# Antibody variants against an anti-sigma factor antagonist

A methionine near the end of a helix, followed by two glycines, marked the site studied on the target, an anti-sigma factor antagonist from Pseudomonadota. The binder was an antibody Fv comprising the variable domains of a heavy chain (HC) and a light chain (LC). All structures and outcomes were computed, and none was measured in an experiment.

Target sequence: MNALSIGQTRAGNVCIVTLTGRIDSTSASDVMAELTRLISSGEKSILVDLGAVLYLTSAAFRALLVATNEAERRAAKLALCNLAGHVRELFEMGGLLDVFAIHNSRDEALKQLAGPHA

Starting design: VH: EVQLLESGGGLVQPGGSLRLSCAASGFTFSSYNMSWVRQAPGKGLEWVSSIRKDGSRTYYADSVKGRFTISRDNSKNTLYLQMNSLRAEDTAVYYCARHAKRRNSYSGAMDVWGQGTTVTVSS VL: QAVLTQPASLSASPGASASLTCTLRSGIDVDLDFIYWYQQKPGSPPQYLLRYFSDSYKQQGSGVPSRFSGSKDASANAGILLISGLQSEDEADYYCMIYNNGRYVFGGGTKLTVL

The predicted pose of the binder on its target:
Amino acid sequence: MNALSIGQTRAGNVCIVTLTGRIDSTSASDVMAELTRLISSGEKSILVDLGAVLYLTSAAFRALLVATNEAERRAAKLALCNLAGHVRELFEMGGLLDVFAIHNSRDEALKQLAGPHA
Amino acid sequence: EVQLLESGGGLVQPGGSLRLSCAASGFTFSSYNMSWVRQAPGKGLEWVSSIRKDGSRTYYADSVKGRFTISRDNSKNTLYLQMNSLRAEDTAVYYCARHAKRRNSYSGAMDVWGQGTTVTVSS
Amino acid sequence: QAVLTQPASLSASPGASASLTCTLRSGIDVDLDFIYWYQQKPGSPPQYLLRYFSDSYKQQGSGVPSRFSGSKDASANAGILLISGLQSEDEADYYCMIYNNGRYVFGGGTKLTVL
């Protein structure tokens, strides 16, 4: 059982947030706060990498949805990548791929998020 | 047009077996996820089983797991449901349903249904 | 405890509106699910009507009139099917559905009578 770790790196104009481990209701609040902070600070391109997430609870899903809505409100882009295994199936089988910008890989996501902003 | 036609229903004794078929036409069958849904007389809809377009994954309701097997033959545009160890509560109309397709994924929506085939489990 | 709860019956007059509810069990958040709606007339298979996640993410079934629409009441943890301008042919059974925990789950259905 792995506690949540939130990492942050940058690729060009994209802020990459890496989530590692298990997201419970307490740590989902930390995810929501971090993503909201980045959007409020003026980040216009945010990528959430889920490749190391072992479990995605309803609280975690809500945090991602709130952040997605806030990004839209601020004319920022927020995307997810590296959904794998049962996490991807939860999104896919319920039709939830339609409500997020989801990419198969970090490289693919970075191409889409780093699009022209002149 | 797009059609689904179920067959193979009938009267069977408890503990018996039955195999349902669903013939698909008017669309590229191998591109769509499929489900079986049943409806007991005078009752509501109950999802039974689903299968991915390539047959790679299958899903079952708890009430049928271990007794029913969903399968497909994409070369024959046919969906199957093998029903073993049948019980009185399996008595229902069984519908074949196609899941709506999105670009690179599928929707949960069952957008095309067959007319159904009736299974009666009775002594 | 049922995953989805629908009232067994509802009556409304021609030309009026009907609001059909689909309440999710405690522990399942309506805001995190697509709610799928189906219509079934006697002797016929179900027909897909629409799905609703939010005003930004919704989809009408092919050929389904715009007087059918979806919404949610988050305070009641419920999906809602609204049918406006009721016509006699809207008399039918209506089912909601979600995908939950690896399974598709239907509500028990509401019989709508148009008097």
């Amino acid at each position: 059982m792995n506690a949540l770790s939130i990492g942050q790196t940058r690729a060009g104009n994209v802020c990459i947030v890496t989530l590692t481990g298990r997201i419970d209701s307490t740590s989902a609040s930390d995810v929501m706060a971090e993503l909201t902070r980045l959007i409020s600070s003026g980040e216009k391109s945010i990528l959430v990498d889920l490749g190391a997430v072992l479990y995605l609870t309803s609280a975690a899903f809500r945090a991602l949805l709130v952040a997605t809505n806030e990004a839209e409100r601020r004319a920022a882009k927020l995307a997810l990548c590296n959904l794998a295994g049962h996490v991807r199936e939860l999104f896919e089988m319920g039709g939830l791929l339609d409500v997020f910008a989801i990419h198969n890989s970090r490289d693919e996501a970075l191409k889409q998020l780093a699009g022209p902003h002149a | 047009e797009v059609q689904l036609l179920e067959s193979g229903g009938g009267l069977v004794q408890p503990g018996g077996s039955l195999r349902l078929s669903c013939a698909a036409s008017g669309f590229t069958f191998s591109s769509y996820n499929m489900s079986w849904v049943r409806q007991a007389p005078g009752k509501g809809l109950e999802w039974v089983s689903s299968i991915r377009k390539d047959g790679s994954r299958t899903y079952y309701a708890d009430s049928v797991k271990g007794r029913f097997t969903i399968s497909r033959d994409n070369s024959k545009n046919t969906l199957y449901l093998q029903m073993n160890s049948l019980r009185a509560e399996d008595t229902a109309v069984y519908y074949c349903a196609r899941h709506a397709k999105r670009r690179n994924s599928y929707s949960g929506a069952m957008d095309v249904w067959g007319q159904g085939t009736t299974v009666t489990v009775s002594s | 405890q049922a995953v989805l709860t629908q009232p067994a019956s509802l009556s409304a007059s021609p030309g009026a509106s009907a609001s059909l509810t689909c309440t999710l069990r405690s522990g399942i958040d309506v805001d995190l699910d697509f709610i799928y709606w189906y219509q079934q007339k006697p002797g016929s298979p179900p027909q897909y009507l629409l799905r609703y996640f939010s005003d930004s993410y919704k989809q009408q079934g092919s050929g389904v009139p715009s007087r059918f629409s979806g919404s949610k009441d988050a305070s009641a943890n419920a999906g809602i099917l609204l049918i406006s301008g009721l016509q006699s042919e809207d008399e039918a059974d209506y089912y909601c559905m979600i995908y939950n925990n690896g399974r598709y789950v239907f509500g028990g259905g509401t019989k709508l009578t148009v008097l």

Residues were numbered sequentially along each chain. Binder residues were labelled HC or LC, and unlabelled residues belonged to the target.

In the starting model, HC Tyr59, LC Tyr99 and LC Tyr104 gathered around the methionine, Met93. LC Leu32, LC Phe34 and LC Phe53 covered a hydrophobic surface that included Phe61, Leu65, Leu96 and Val99. Binder arginines paired with Glu89, Glu92 and Asp98, and binder aspartates with Arg62. Each variant was made from, and compared with, the best design so far, termed the template.

## 1. LC Tyr57 to Lys

LC Tyr57, which lay in CDR-L2 against Asp98 and Val99, was changed to Lys. Predicted binding was much stronger, and the variant became the template. The lysine stayed against Val99, hydrogen-bonded to its backbone and formed a salt bridge with Glu72, while other LC residues gained contacts with Val66 and Asn69. Lysine probably suited the position because its methylene groups could cover the valine while its charged tip reached the glutamate.

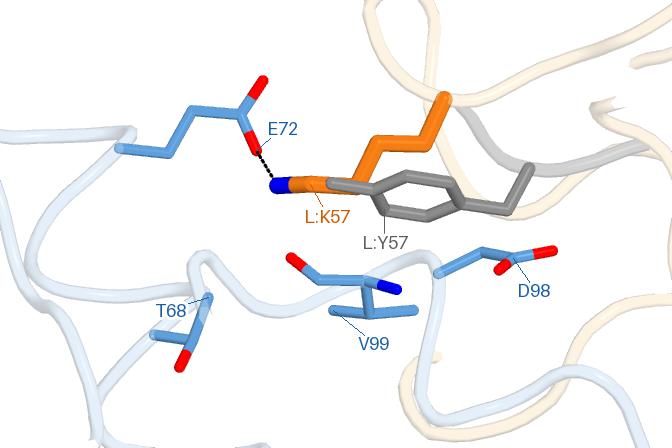
LC Tyr57 to Lys, with the old side chain in gray, the new one in orange and target residues Thr68, Glu72, Asp98 and Val99 in blue. Only one of the repeated predictions is pictured each time, with dashes for its possible hydrogen bonds; the discussion ignores those that don't recur across predictions.

## 2. LC Gly102 to Tyr

In CDR-L3, LC Gly102 had no persistent contact with the target and was replaced by Tyr. The mutation was computed to be neutral, and the template was kept. The ring rested on Leu90, and the backbone of HC Ser107 gained a hydrogen bond to Asp98, but neither addition brought an evident benefit.

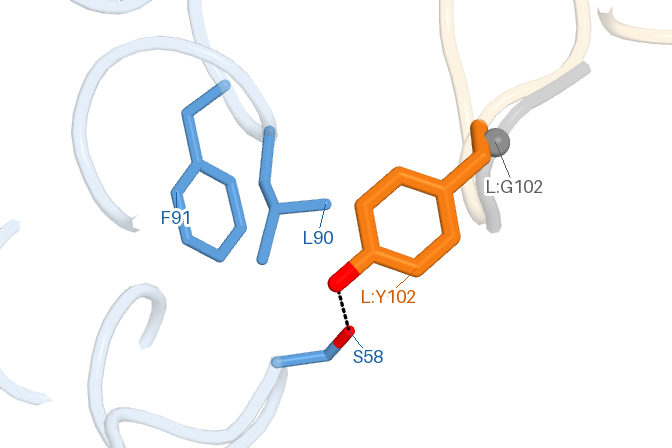
LC Gly102 to Tyr beside target Ser58, Leu90 and Phe91.

## 3. LC Tyr99 to Leu

LC Tyr99 of CDR-L3, which covered Met93 and Gly94, was mutated to Leu. Predicted binding was essentially unchanged, so the template stood. The binder shifted, placing the leucine against Gly95 and allowing a backbone hydrogen bond between LC Asn101 and Met93. Relative to the template, LC Asp29 gained a salt bridge with Arg62 and HC Arg102 lost one with Asp98, so gains and losses may have cancelled.

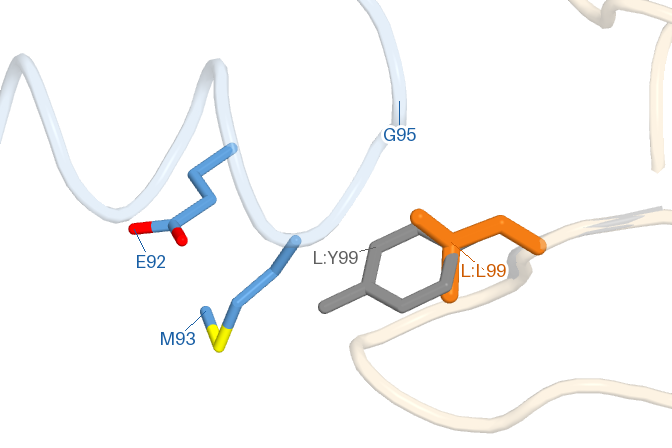
LC Tyr99 to Leu near target Glu92, Met93 and Gly95, with the old binder superimposed on the new pose.

## 4. HC Ala109 to Pro, LC Tyr99 to Leu and LC Gly102 to Tyr

The two preceding mutations were combined with HC Ala109 to Pro in CDR-H3. Of the original residues, only LC Tyr99 had steady contacts, with Met93 and Gly94. The combination was predicted to stabilize the complex, and all three mutations were carried forward.

In a shifted pose, LC Leu99 lay against Met93 and Gly94. LC Tyr102 rested on Glu92 and Met93, hydrogen-bonded to Glu89 and Glu92, and paired its backbone with that of Met93. HC Pro109 made no lasting contact, although it may have stiffened its loop. Since each LC mutation had been neutral alone, the gain presumably arose from their cooperation, from the proline, or from both.

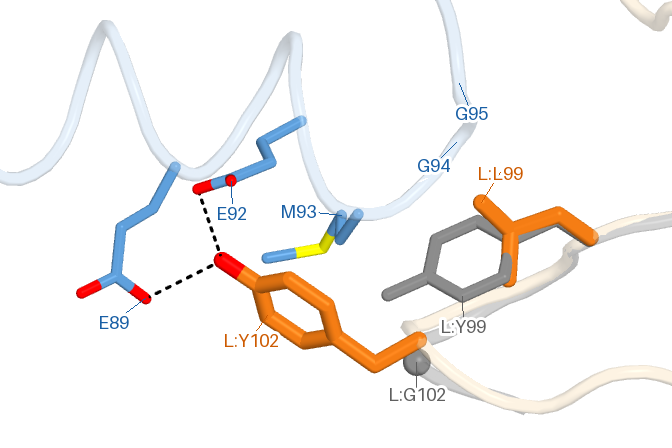
LC Tyr99 to Leu and LC Gly102 to Tyr near target Glu89 and Glu92 through Gly95, with the old binder superimposed on the new pose.

## 5. LC Asp29 to Gln, LC Ser56 to Phe and LC Asn101 to Tyr

This variant altered each LC CDR. LC Asp29 had formed a salt bridge with Arg62, LC Ser56 a hydrogen bond with Glu72, and LC Asn101 a backbone hydrogen bond with Met93. Together the mutations were computed to be highly unfavorable and were dropped.

LC Gln29 held Arg62 by a hydrogen bond only, and LC Phe56 set a nonpolar ring against Glu72. LC Tyr101 kept the backbone bond and leaned on Met93. Poorer partners for the charged target residues offered a plausible explanation, but no mutation was isolated.

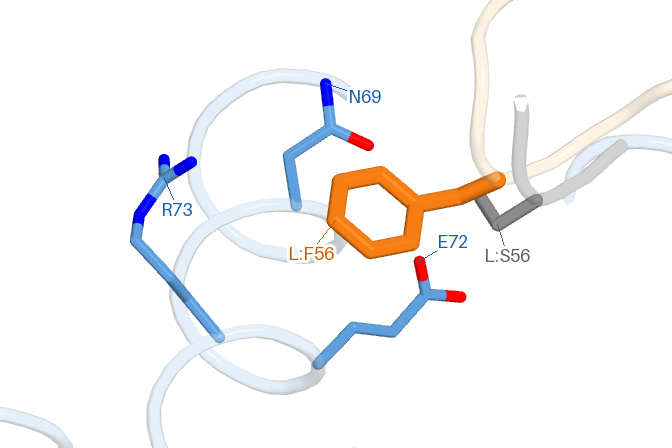
LC Ser56 to Phe with target Asn69, Glu72 and Arg73.

## 6. HC Arg52 to Tyr, HC Arg57 to Asn and LC Arg51 to His

Three arginines were replaced together. HC Arg52 and HC Arg57 in CDR-H2 had formed salt bridges with Glu92 and Glu89, respectively, and the framework residue LC Arg51 with Asp98. Predicted binding was far weaker, and the template was retained. The binder could not be placed reliably, so no new contacts were assigned. Loss of positive charge opposite the target's acidic residues was the likely cause, although each arginine's share remained unknown.

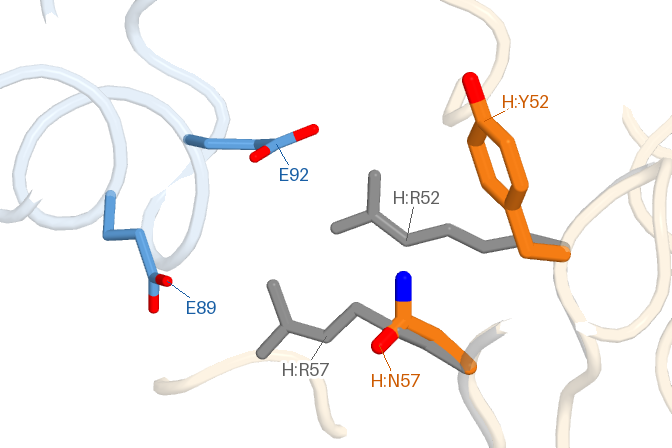
HC Arg52 to Tyr and HC Arg57 to Asn near target Glu89 and Glu92, with the variant superimposed on the template's pose.

## 7. HC Tyr106 to Asn, LC Asp33 to Tyr and LC Asn101 to Gly

Before these three mutations, HC Tyr106 in CDR-H3 rested on Glu92, LC Asp33 in CDR-L1 grazed Gly94, and LC Asn101 bonded to the Met93 backbone. The set was predicted to destabilize the complex and was not adopted.

Neither HC Asn106 nor LC Tyr33 engaged the target steadily, whereas LC Gly101 preserved the backbone bond. CDR-H3 gained contacts with Leu97 and Phe100, but LC Asp31 lost its salt bridge with Arg62. Removal of the ring over Glu92 or a more flexible CDR-L3 could have contributed.

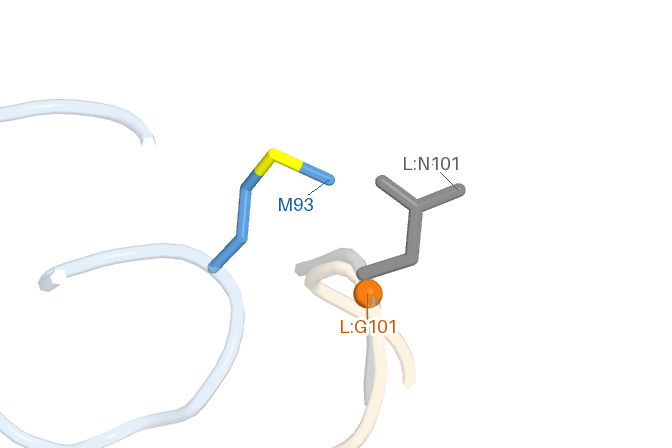
LC Asn101 to Gly next to target Met93.

## 8. LC Asp33 to Lys

The charge of LC Asp33, at the edge of Gly94, was reversed by mutation to Lys. The predicted stability of the complex stayed about level, and the template was unchanged. The lysine likewise only brushed Gly94, suggesting that charge mattered little at this peripheral position.

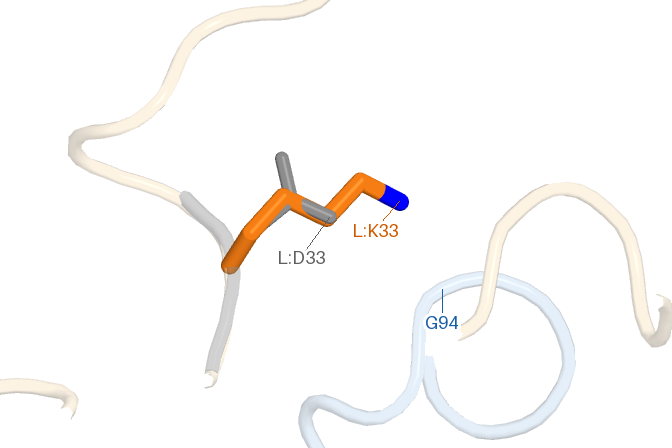
LC Asp33 to Lys near target Gly94.

## 9. LC Asp33 to Phe

The same LC Asp33, with its marginal approach to Gly94, was next changed to Phe. This was computed to be neither favorable nor unfavorable, and the aspartate stayed. The ring found no stable partner, consistent with a position that contributed little to the interface.

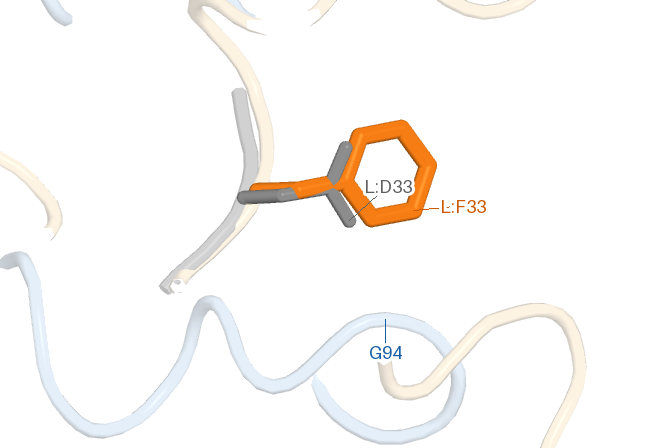
LC Asp33 to Phe near target Gly94.

## 10. LC Asn101 to Trp

LC Asn101, linked to Met93 through the backbone, was mutated alone to Trp. The change was predicted to destabilize the complex severely and was discarded. The indole contacted Ser58, Phe61, Leu90 and Met93, and the HC also gained contacts, but LC Asp29 and LC Asp31 lost their salt bridges with Arg62. The bulky ring may have disturbed the neighboring CDR-L1, at a cost that its own packing could not repay.

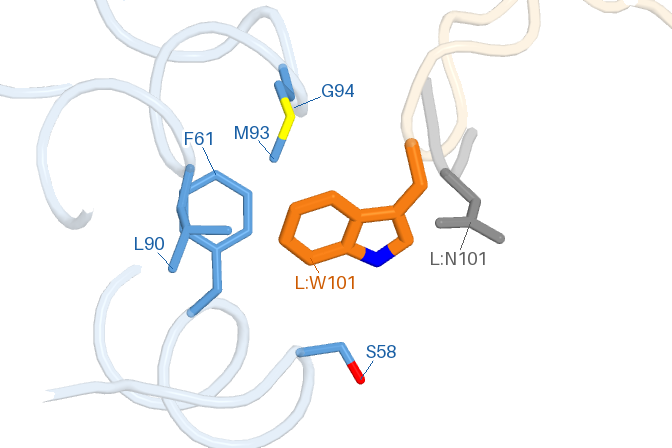
LC Asn101 to Trp among target Ser58, Phe61, Leu90 and Met93, with the old binder superimposed on the new pose.

## 11. HC Asn104 to Gln

HC Asn104 in CDR-H3, which skimmed Arg88, Leu97 and Ile102, was lengthened to Gln. No appreciable change in binding was predicted, and the template remained. The residue hydrogen-bonded to Arg88 through its backbone, so the longer side chain itself appeared to add little.

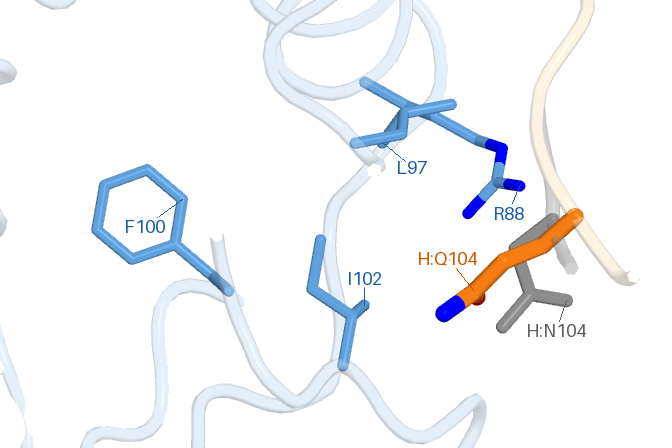
HC Asn104 to Gln with target Arg88, Leu97, Phe100 and Ile102.

## 12. LC Leu99 to Ile

LC Leu99, seated against Met93 and Gly94, was exchanged for its isomer Ile. Predicted binding weakened sharply, so leucine was kept. The isoleucine made only glancing contact with Met93, Gly94 and Gly95, and LC Tyr102 lost its hydrogen bond to Glu89. Tyrosine and leucine had performed similarly here, and neither branches at the beta carbon. Isoleucine's branch beside the backbone may therefore have hindered a close fit.

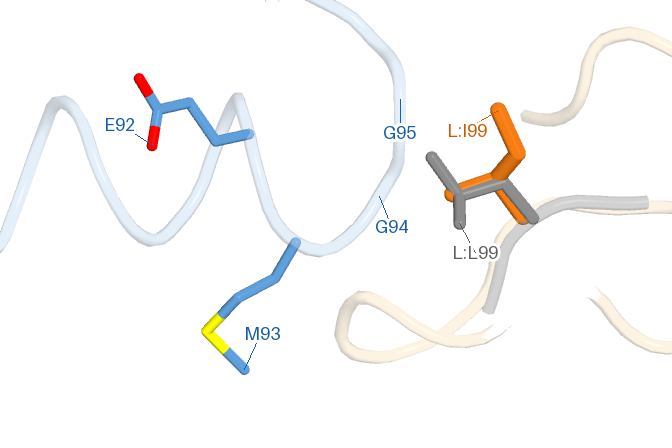
LC Leu99 to Ile facing target Glu92 through Gly95.

## 13. HC Arg102 to Gly

Mutation to Gly removed the side chain of HC Arg102, a CDR-H3 residue lying against Asp98. The computed effect was negligible, and the template was not replaced. The glycine scarcely reached Asp98, but the backbone of HC Arg103 gained a hydrogen bond to it. The arginine had formed no salt bridge in this template, which may explain why it was dispensable.

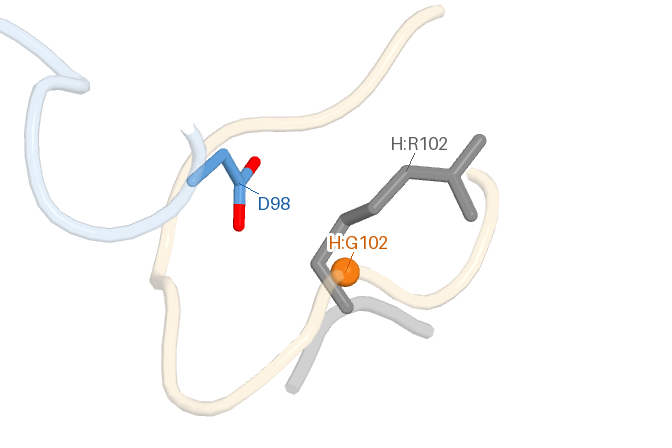
HC Arg102 to Gly beside target Asp98.

## 14. LC Phe34 to Trp

LC Phe34 in CDR-L1, in contact with Asp98 and Val99, was enlarged to Trp. The mutation was computed to be favorable, and this variant became the template. Tryptophan preserved that packing and added hydrogen bonds to Asp98 and the Gly95 backbone, while HC Ser107 settled against Gly95. The indole NH, a donor that phenylalanine lacks, probably suited this partly polar target loop.

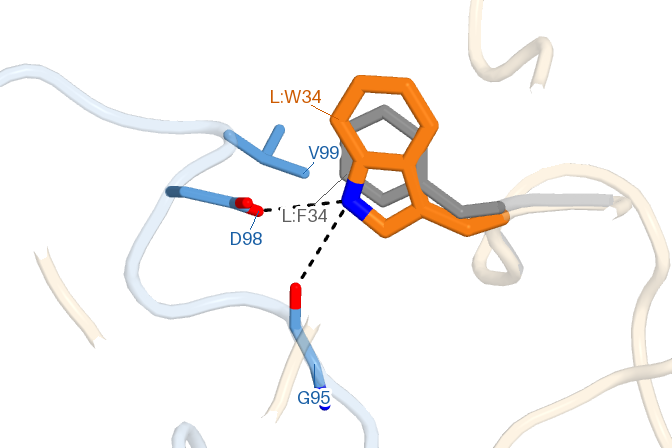
LC Phe34 to Trp with target Gly95, Asp98 and Val99.

## 15. LC Leu32 to Tyr

LC Leu32 of CDR-L1, nestled against Ser58, Phe61 and Arg62 on a target helix, was replaced by Tyr. The variant had weaker predicted binding and was set aside. The tyrosine hydrogen-bonded to Arg62 and lay against it and Leu65, leaving Ser58 and Phe61. LC Asp31 lost its salt bridge with Arg62, and HC Ser107 its contacts with Gly95 and Asp98. The ring was probably too large for the space that leucine had filled.

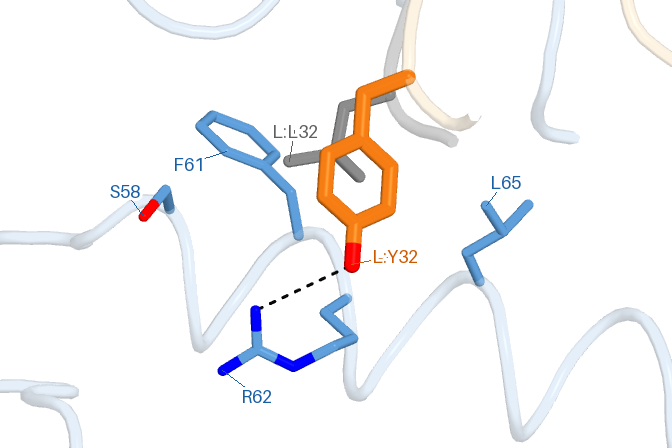
LC Leu32 to Tyr with target Ser58, Phe61, Arg62 and Leu65.

## The resulting design

Variant 14 was the best overall, with far stronger predicted binding than the starting design. It carried HC Ala109 to Pro, LC Phe34 to Trp, LC Tyr57 to Lys, LC Tyr99 to Leu and LC Gly102 to Tyr.

Final design: VH: EVQLLESGGGLVQPGGSLRLSCAASGFTFSSYNMSWVRQAPGKGLEWVSSIRKDGSRTYYADSVKGRFTISRDNSKNTLYLQMNSLRAEDTAVYYCARHAKRRNSYSGPMDVWGQGTTVTVSS VL: QAVLTQPASLSASPGASASLTCTLRSGIDVDLDWIYWYQQKPGSPPQYLLRYFSDSKKQQGSGVPSRFSGSKDASANAGILLISGLQSEDEADYYCMILNNYRYVFGGGTKLTVL

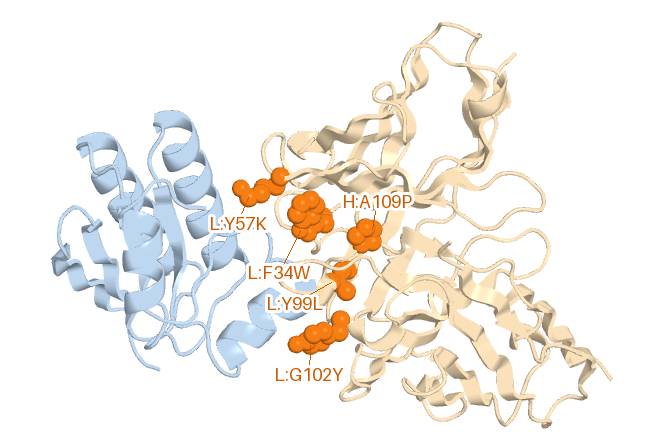
The final complex, with the target in pale blue, the binder in pale orange and the side chains that differed from the start as orange spheres.

## What the target asked of a binder

The predictions favored a close fit over the target segment from Met93 to Val99. This came from leucine at LC 99 together with tyrosine at LC 102, adopted alongside HC Pro109, and from an aromatic hydrogen-bond donor, tryptophan, at LC 34. LC Leu32 and LC Phe53 covered the adjoining hydrophobic surface, and HC Tyr106 lay over Glu92.

Around this center, the predictions favored complementary charges. Lysine at LC 57 faced Glu72, supported by LC Ser56. Arginines at HC 52, HC 57 and LC 51 met Glu92, Glu89 and Asp98, and aspartates at LC 29 and LC 31 met Arg62. LC 33, HC 102 and HC 104 tolerated the single mutations tried.

The models argued against removing the three salt-bridging arginines together, against beta-branched isoleucine at LC 99, and against large aromatic rings at LC 32 or LC 101, where new contacts came with the loss of established ones.